A binding site built mostly from helices poses an awkward chemical problem: leucines, valines and phenylalanines lie among charged and polar side chains, and a binder has to cover the greasy parts without burying a polar group that has no partner. The target here was a YbaB/EbfC family nucleoid-associated protein from Actinophytocola, possibly just one domain of it, and the binder was a nanobody. The structures and binding effects below were all computed, so however plausible they look, they remain predictions.

Target sequence: MTTGDYTIDSAIARLDALAESVDREARALTGQLAGINQEAAQQKFTAGSPNSSVTATVTGAGKLVGITISGVDRRRPRTEQLSADLTATILAARSKASAAVGERLKKVVPGFFEN

Starting nanobody: QVQLVETGGGLVQAGGSLRLSCAASGNISGILIMGWFRQAPGKQRELVAAILNDGFTYYADSVKGRFTISRDNTKGSVYLQMNSLKPEDTAVYYCAALVALPGIPPYTYWGRGTQVTVSS

Predicted complex (target, then binder):
């Protein structure tokens, strides 16, 4: 019968287990961050202008991948209004993407992102 | 094990631009995320922008379209280009790095901060 958990061999085994746990945590964090990045590149987020005449679609990383323009009389365009609507719509889509990815990041690295 | 030093803060008029730099030294091979945080007097520290080691970037909504984070992997440096500055951007800006290395629990290192003041 061993002398319990306080032998030198038992202490070494506990330290080895702690080291393995730390290594596992580091590998898990690296893998989770890589997974978030890979999923973000494939995710799509869409926003529309208030009158729904313009939509913009971006990836989770914010890359613009689509625009639609509908319900607008293209024979009499209001160039400044259309430009403003496009800009606001792209930024709104990027805001949605940032929020979604940010929530994923907060769960994986709460110490970095703070509550 | 990682030291972070910020430079580039200062006083600038609203609408102006400023570029912050953060130099990392020590064992920089374990850096997974670098980022910029800011803290205004009486407010909680908030994340401004982050860049992952593969180049993915994240921005807080309040700075999106105005700020750009970038990194020089060869030097372990990260930069924050701040354009169209507003008085509400006034804060101490901190560089941070999340590091994970074998045998060491993941840990976030912080710089001492650099003051950015935007006058109206």
């Amino acid at each position: 019968m061993t002398t319990g958990d306080y032998t030198i061999d038992s202490a070494i085994a506990r330290l080895d287990a702690l080291a393995e746990s730390v290594d596992r945590e580091a590998r898990a964090l690296t893998g989770q961050l890589a997974g978030i990045n890979q999923e973000a590149a494939q995710q799509k987020f869409t926003a529309g202008s208030p009158n729904s005449s313009v939509t913009a679609t971006v990836t989770g990383a914010g890359k613009l991948v689509g625009i639609t323009i509908s319900g607008v009389d293209r024979r009499r365009p209001r160039t400044e209004q259309l430009s403003a609507d496009l800009t606001a719509t792209i930024l709104a889509a990027r805001s949605k993407a940032s929020a979604a990815v940010g929530e994923r990041l907060k769960k994986v690295v709460p110490g970095f992102f703070e509550n | 094990q990682v030291q972070l030093v910020e430079t580039g803060g200062g006083l600038v008029q609203a609408g102006g631009s400023l570029r912050l730099s953060c130099a990392a030294s020590g064992n920089i091979s374990g850096i997974l995320i670098m980022g910029w945080f800011r803290q205004a007097p009486g407010k909680q520290r908030e994340l401004v922008a982050a860049i992952l080691n593969d180049g993915f970037t994240y921005y807080a909504d309040s700075v999106k379209g105005r700020f750009t984070i970038s990194r020089d992997n060869t030097k372990g440096s990260v930069y924050l280009q701040m354009n169209s500055l507003k008085p509400e951007d006034t804060a101490v800006y901190y560089c941070a790095a999340l590091v994970a290395l074998p045998g060491i629990p993941p840990y976030t290192y912080w710089g001492r901060g650099t003051q950015v003041t935007v006058s109206s």

Numbering runs sequentially along each chain and follows no antibody scheme. In the starting model, the nanobody's CDR3 lay along target V22 to L29, CDR1 met target L29, L33, V109 and F112, and CDR2 reached target N37, A61 and the helix around V101. Framework residues added contacts with target F112 and F113. A script chose the substitutions, and each design was compared with the parent, meaning the best sequence up to that point. Substitutions always refer to the binder.

The first design combined L32W and I33V in CDR1. Binder L32 had rested against target L29 and L33, and binder I33 against target L33, V109 and F112. The variant's engagement with the target likely faded, and the starting sequence stayed the parent. No reliable pose emerged, so either the bulky tryptophan or the shorter valine could have been responsible.

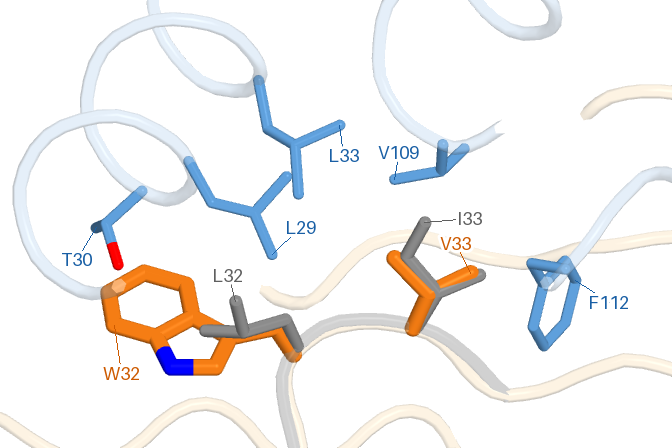
L32W and I33V near target L29, L33, V109 and F112, with the variant laid onto the earlier pose, old side chains gray, new ones orange and target residues blue. Throughout, dashed lines are the polar contacts of just the one model drawn; the text counts only contacts that most of the models share.

Next came L32I with I104M. Binder L32 had its contacts with target L29 and L33, while I104 in CDR3 only grazed target V22. The pair was expected to weaken binding and was dropped. The complex could not be modelled with confidence, which left no contacts to explain why two conservative changes fared this way.

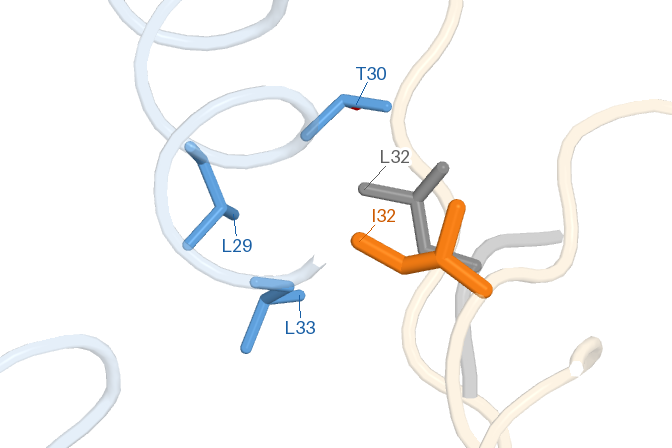
L32I beside target L29, T30 and L33.

I33L was then paired with G55L. Binder I33 had sat against target L33, V109 and F112, and G55 in CDR2 had no consistent contact. On a quick pass, the pair seemed to help predicted binding, and this design became the parent. The new binder L33 kept only F112, and L55 brushed target N37 and A61. Binder L52 gained contact with target L33, while binder D54 lost its hydrogen bond to N37. Extra hydrophobic coverage from CDR2 may have outweighed the losses, but neither substitution can be credited alone.

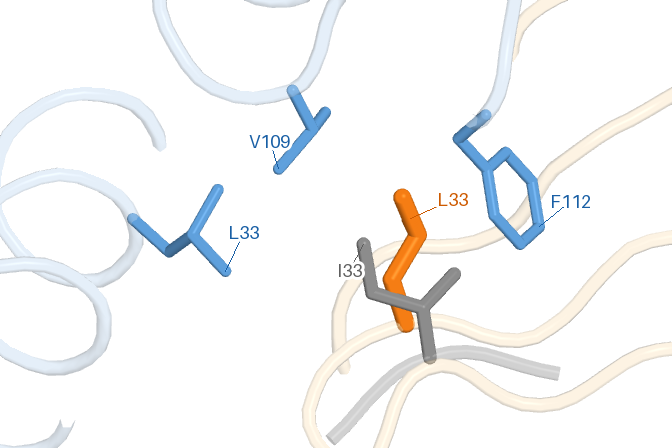
I33L with target L33, V109 and F112.

I104S replaced the CDR3 isoleucine that skimmed target V22. For modelled binding it was inconsequential, and the parent was kept. The serine made only glancing contact with target V22 and A26, suggesting that this position contributed little hydrophobic burial.

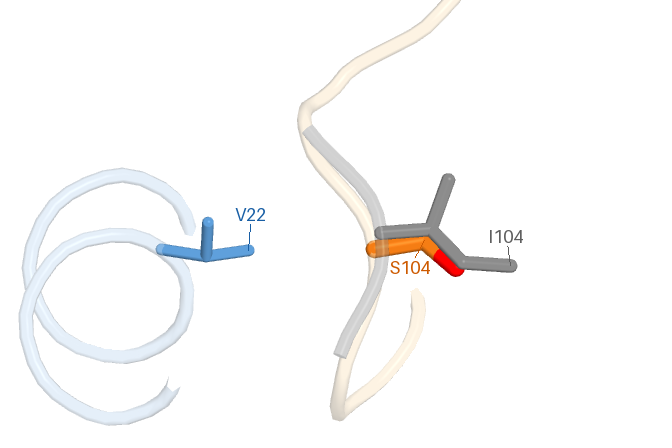
I104S near target V22.

A100Y enlarged a CDR3 residue that had rested on target A26. This variant's predicted engagement faded, so it was set aside. The tyrosine still met A26, but binder P106 shifted from target E25 to A26. The ring may have nudged the loop out of its preferred position along the helix.

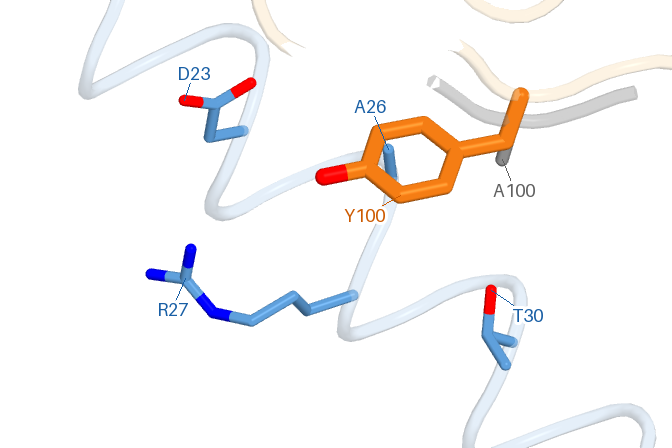
A100Y among target D23, A26, R27 and T30.

Y58E came together with L101P. Binder Y58 in CDR2 had lain against target G102 and F113, and binder L101 in CDR3 had no lasting contact. The combination was expected to weaken binding and was not kept. E58 formed a salt bridge with target K106, P101 grazed target A26, and binder L33 gained target F113. However, binder L32 lost target L29 and binder P106 lost target E25. Proline restricts the backbone and might have distorted CDR3, though this design could not separate the two substitutions.

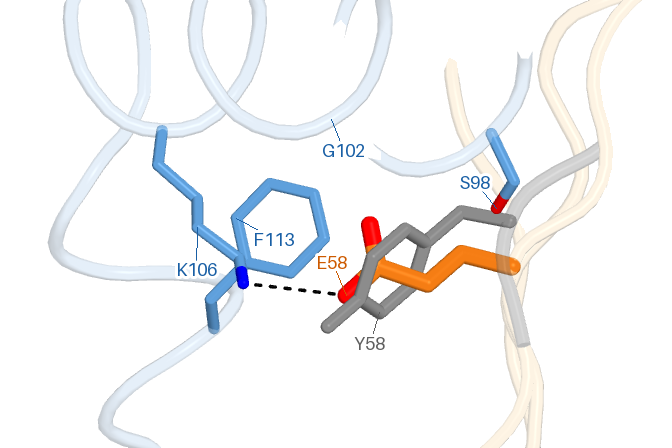
Y58E with target S98, G102, K106 and F113.

Another design combined L55G with A100S, undoing the leucine that brushed target N37 and A61 and adding a hydroxyl to the alanine on target A26. At a glance, this seemed to hurt computed binding, and the parent stood. There was no dependable pose to inspect. Both changes reduced hydrophobic character at the interface, and either might have mattered.

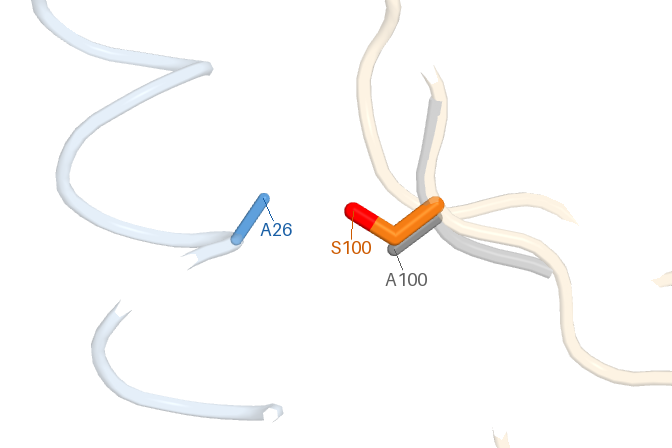
A100S next to target A26.

G103S altered a CDR3 glycine whose backbone hydrogen-bonded to target D23. It made no real difference to predicted binding and was not adopted. The serine preserved the backbone bond and added a side-chain bond to D23, while binder A100 lost contact with target A26. An exposed hydrogen bond competes with water, so it probably had little to offer.

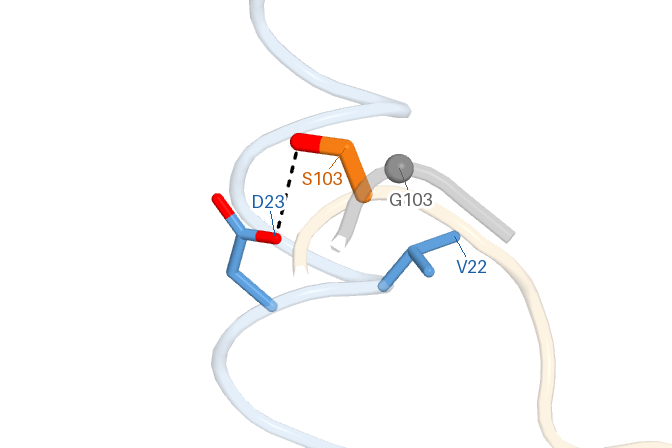
G103S beside target V22 and D23.

L52K changed a CDR2 leucine that sat against target L33 and N37. The variant's engagement likely weakened, and it was discarded. The model could not settle on a pose. A plausible reason is that lysine brought a charge to a partly hydrophobic spot where neither contact could balance it.

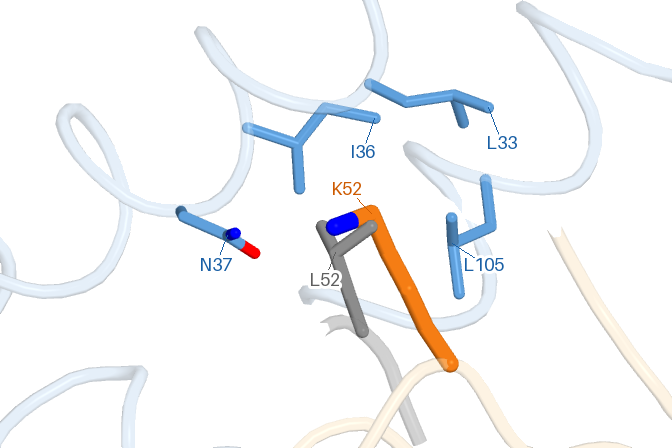
L52K with target L33, I36, N37 and L105.

Y58G removed the ring that lay against target G102 and F113. It was expected to leave binding as it was, and the parent did not change. The glycine only just reached target S98, while binder L33 picked up F113. The tyrosine was apparently dispensable, perhaps because another residue could cover that phenylalanine.

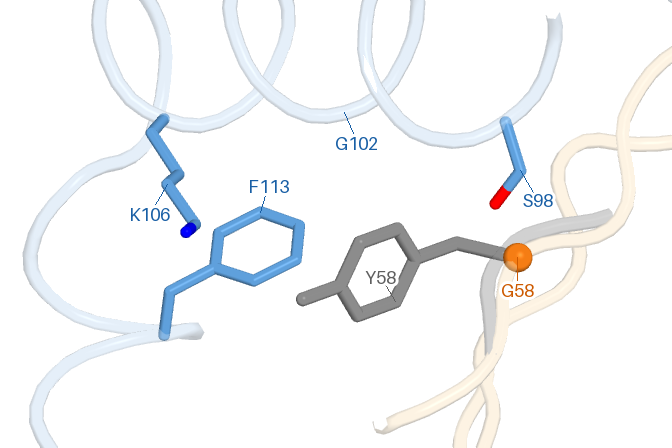
Y58G near target S98, G102, K106 and F113.

L32N put an amide in place of the CDR1 leucine, which in this parent touched target L29, T30 and L33. A quick look at the prediction suggested it was binding-neutral, and the leucine stayed. The asparagine retained only target L33, and binder A100 moved from target A26 to L29, possibly compensating. Position 32 therefore did not seem to require a hydrophobic side chain.

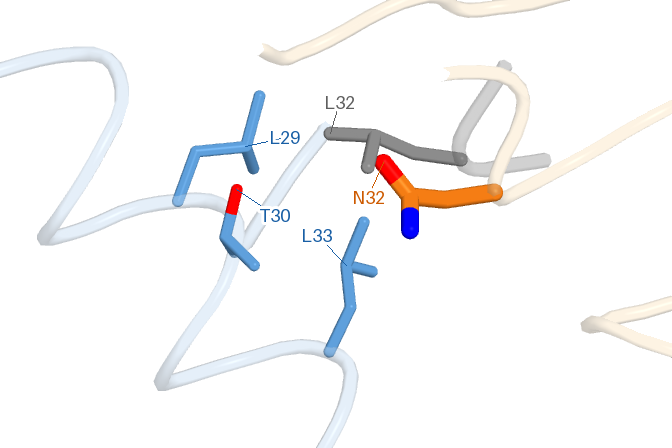
L32N with target L29, T30 and L33.

L98S changed the CDR3 leucine that bridged target L29, V109 and F112. For predicted binding it was severely harmful, and it was rejected. No credible pose remained. The leucine had joined hydrophobic residues from distant parts of the target chain, and a small polar serine presumably left that cluster unfilled.

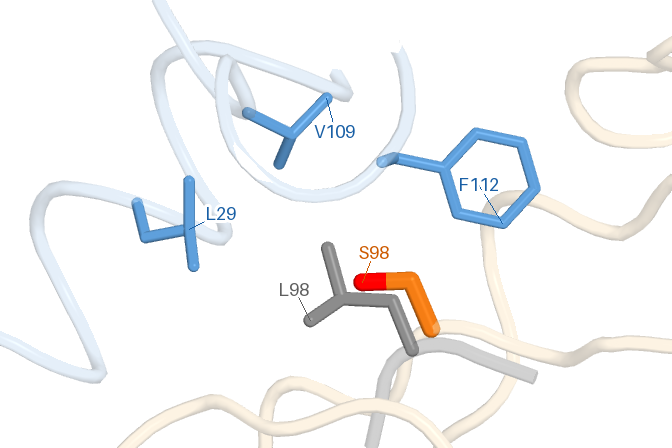
L98S facing target L29, V109 and F112.

G35N added a side chain at the end of CDR1, where the glycine had been just within reach of target F112. Engagement with the target likely declined, so the glycine was retained. The asparagine contacted F112 and binder F56 gained target G102, but binder F37 and A96 both lost F112. The amide seems to have crowded the space around that ring and displaced better nonpolar partners.

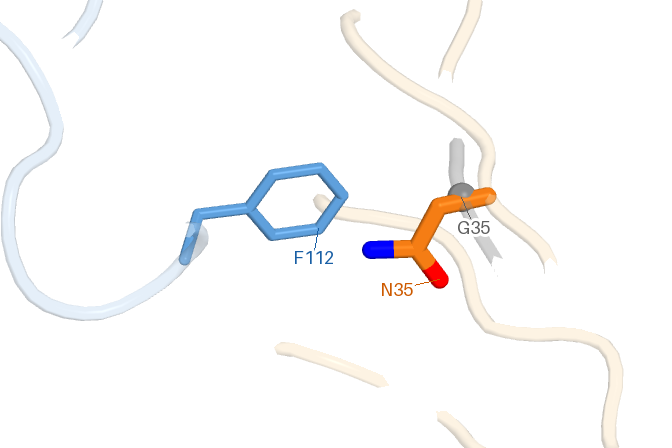
G35N next to target F112.

L52Y returned to the CDR2 leucine on target L33 and N37. It was expected to improve binding, and the design became the new parent. The tyrosine kept both contacts, reached target L105, and hydrogen-bonded to N37 and to the backbone of target L33. Around it, binder L33 gained target F113, L55 gained target V101, and F56 gained target G102. Tyrosine probably suited this mixed surface because its ring covered the leucines while its uncharged hydroxyl found polar partners, a combination lysine could not offer.

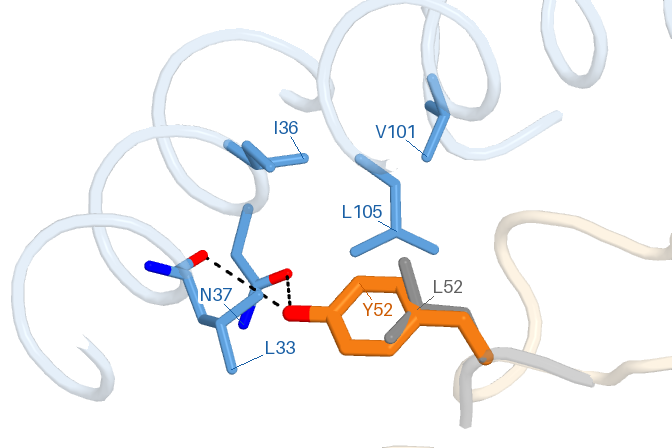
L52Y with target L33, I36, N37, V101 and L105, the old binder laid onto the new pose.

G30S changed a CDR1 glycine that had no regular contact with the target. On a first reading of the model it seemed neutral for binding, and it was not carried forward. The serine made no stable contact either, as might be expected away from the interface.

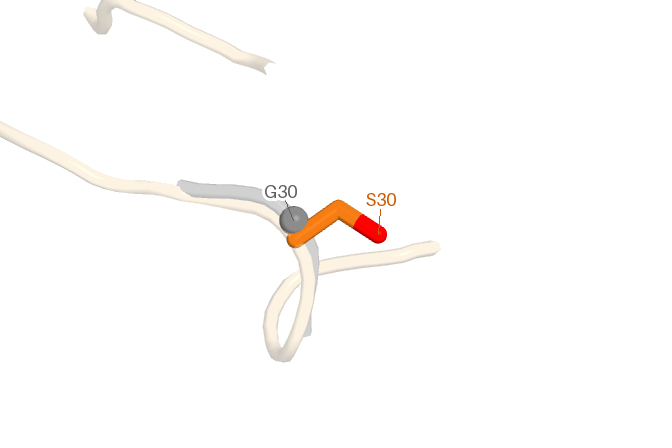
G30S, with no target residue close enough to be drawn.

L33Y was combined with L101Y. Binder L33 had been nestled against target F112 and F113, and binder L101 had lightly touched target A26. The pair was very damaging to computed binding, and the parent was kept. The complex had no trustworthy pose. Tyrosine at 33 may have been too large or too polar beside the phenylalanines, but the tyrosine in CDR3 could also have been at fault.

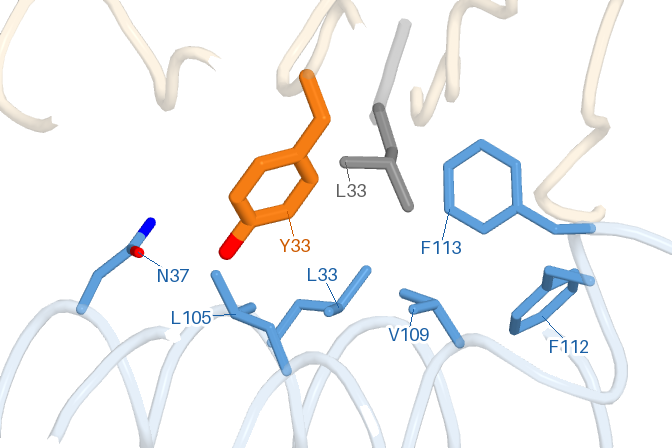
L33Y among target L33, N37, L105, V109, F112 and F113.

I104S was tried again in the parent carrying Y52, where the isoleucine skimmed target V22 and A26. The variant's engagement likely remained steady, and the isoleucine stayed. Serine made the same faint contacts, again pointing to a peripheral position.

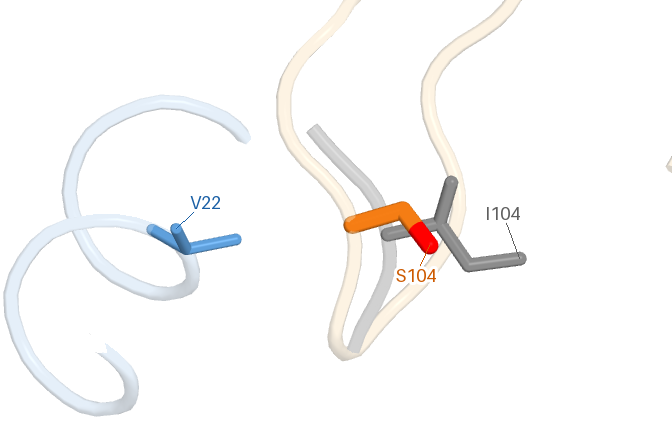
I104S beside target V22.

Y58E was then made on its own. In this parent, binder Y58 had only a marginal hold on target K106 and F113. The substitution was expected to strengthen binding, giving a new parent. The glutamate formed a salt bridge with K106, although framework L47 lost F113. Trading a loosely engaged ring for a complementary charge was the likely benefit, especially with binder L33 already covering F113. This casts suspicion on L101P in the earlier pairing, but the parent had also changed since then.

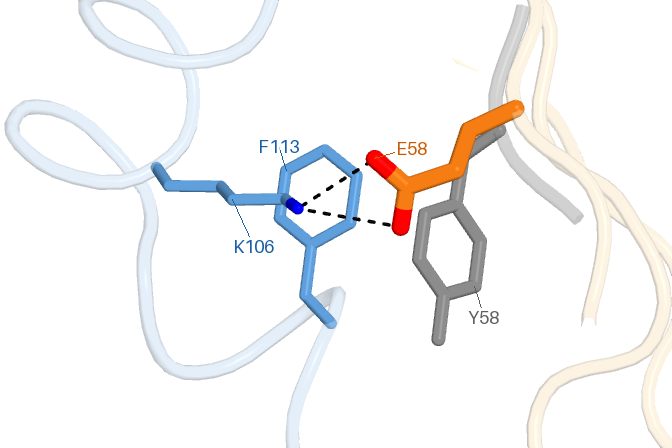
Y58E with target K106 and F113.

A97V and A100Y were made together in CDR3. Binder A97 had grazed target F112, and A100 had grazed target L29 and T30. A quick pass suggested that the pair hurt predicted binding, and it was dropped. V97 still only grazed F112. Y100 spread over target A26, L29, T30 and L33, hydrogen-bonding to T30 and the A26 backbone. Meanwhile binder L32 lost target L29, Y52 lost its packing against target L33, and L55 lost target N37. The tyrosine may have made its contacts at the expense of established ones, which would fit its earlier result alone, though a cost from A97V cannot be excluded.

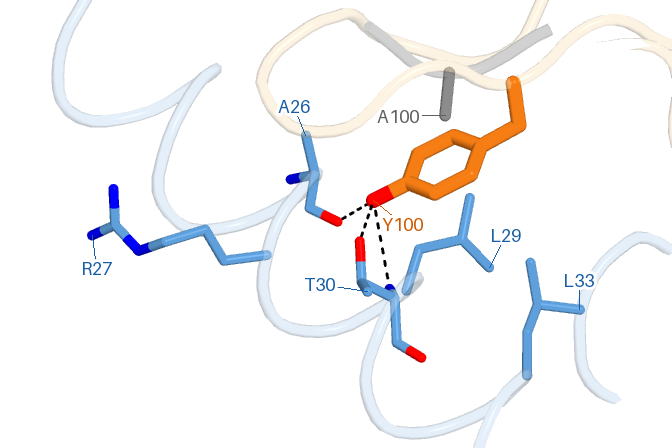
A100Y with target A26, R27, L29, T30 and L33.

The best design overall carried I33L, L52Y, G55L and Y58E. Its predicted binding was far better than that of the starting nanobody, and its interface was modelled with moderate confidence.

Final nanobody: QVQLVETGGGLVQAGGSLRLSCAASGNISGILLMGWFRQAPGKQRELVAAIYNDLFTEYADSVKGRFTISRDNTKGSVYLQMNSLKPEDTAVYYCAALVALPGIPPYTYWGRGTQVTVSS

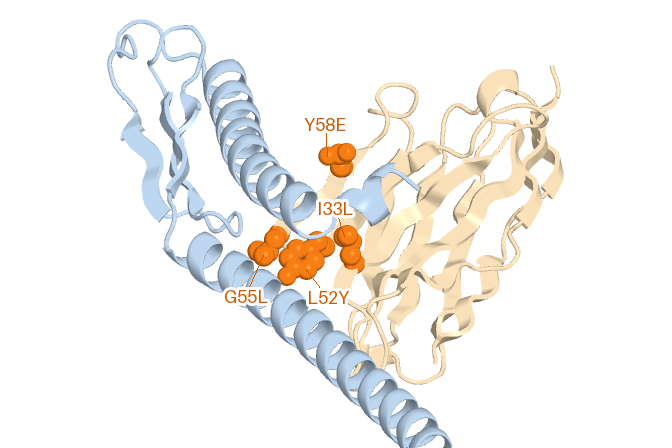
The whole final complex, with the target pale blue, the binder pale orange and the side chains that differ from the start as orange spheres.

For this target, the predictions favored nonpolar coverage of V109, F112 and F113 together with a few well-matched polar contacts. Binder L98 was the clearest requirement, joined around F112 by binder L33, F37, A96 and T108, with glycine at 35 leaving room for the ring. In CDR2, the models preferred tyrosine at 52, spanning target L33 and L105 and hydrogen-bonding to N37, and glutamate at 58 opposite target K106. Binder L55 and F56 covered the surface around target V101, although L55, like binder L33, was never tested alone. CDR3 lay along the target's V22 to L29 stretch through binder P105 and P106, with a backbone hydrogen bond from G103 to target D23.

The predictions argued against a small polar residue at binder position 98, lysine at 52, asparagine at 35 and a bulky ring at 100. Designs with tyrosine at 33 or with proline or tyrosine at 101 also fared worse, though only in combinations. Serine at 30, 103 or 104 and asparagine at 32 were tolerated without benefit. In general, the models favored new contacts that left the existing hydrophobic cluster covered.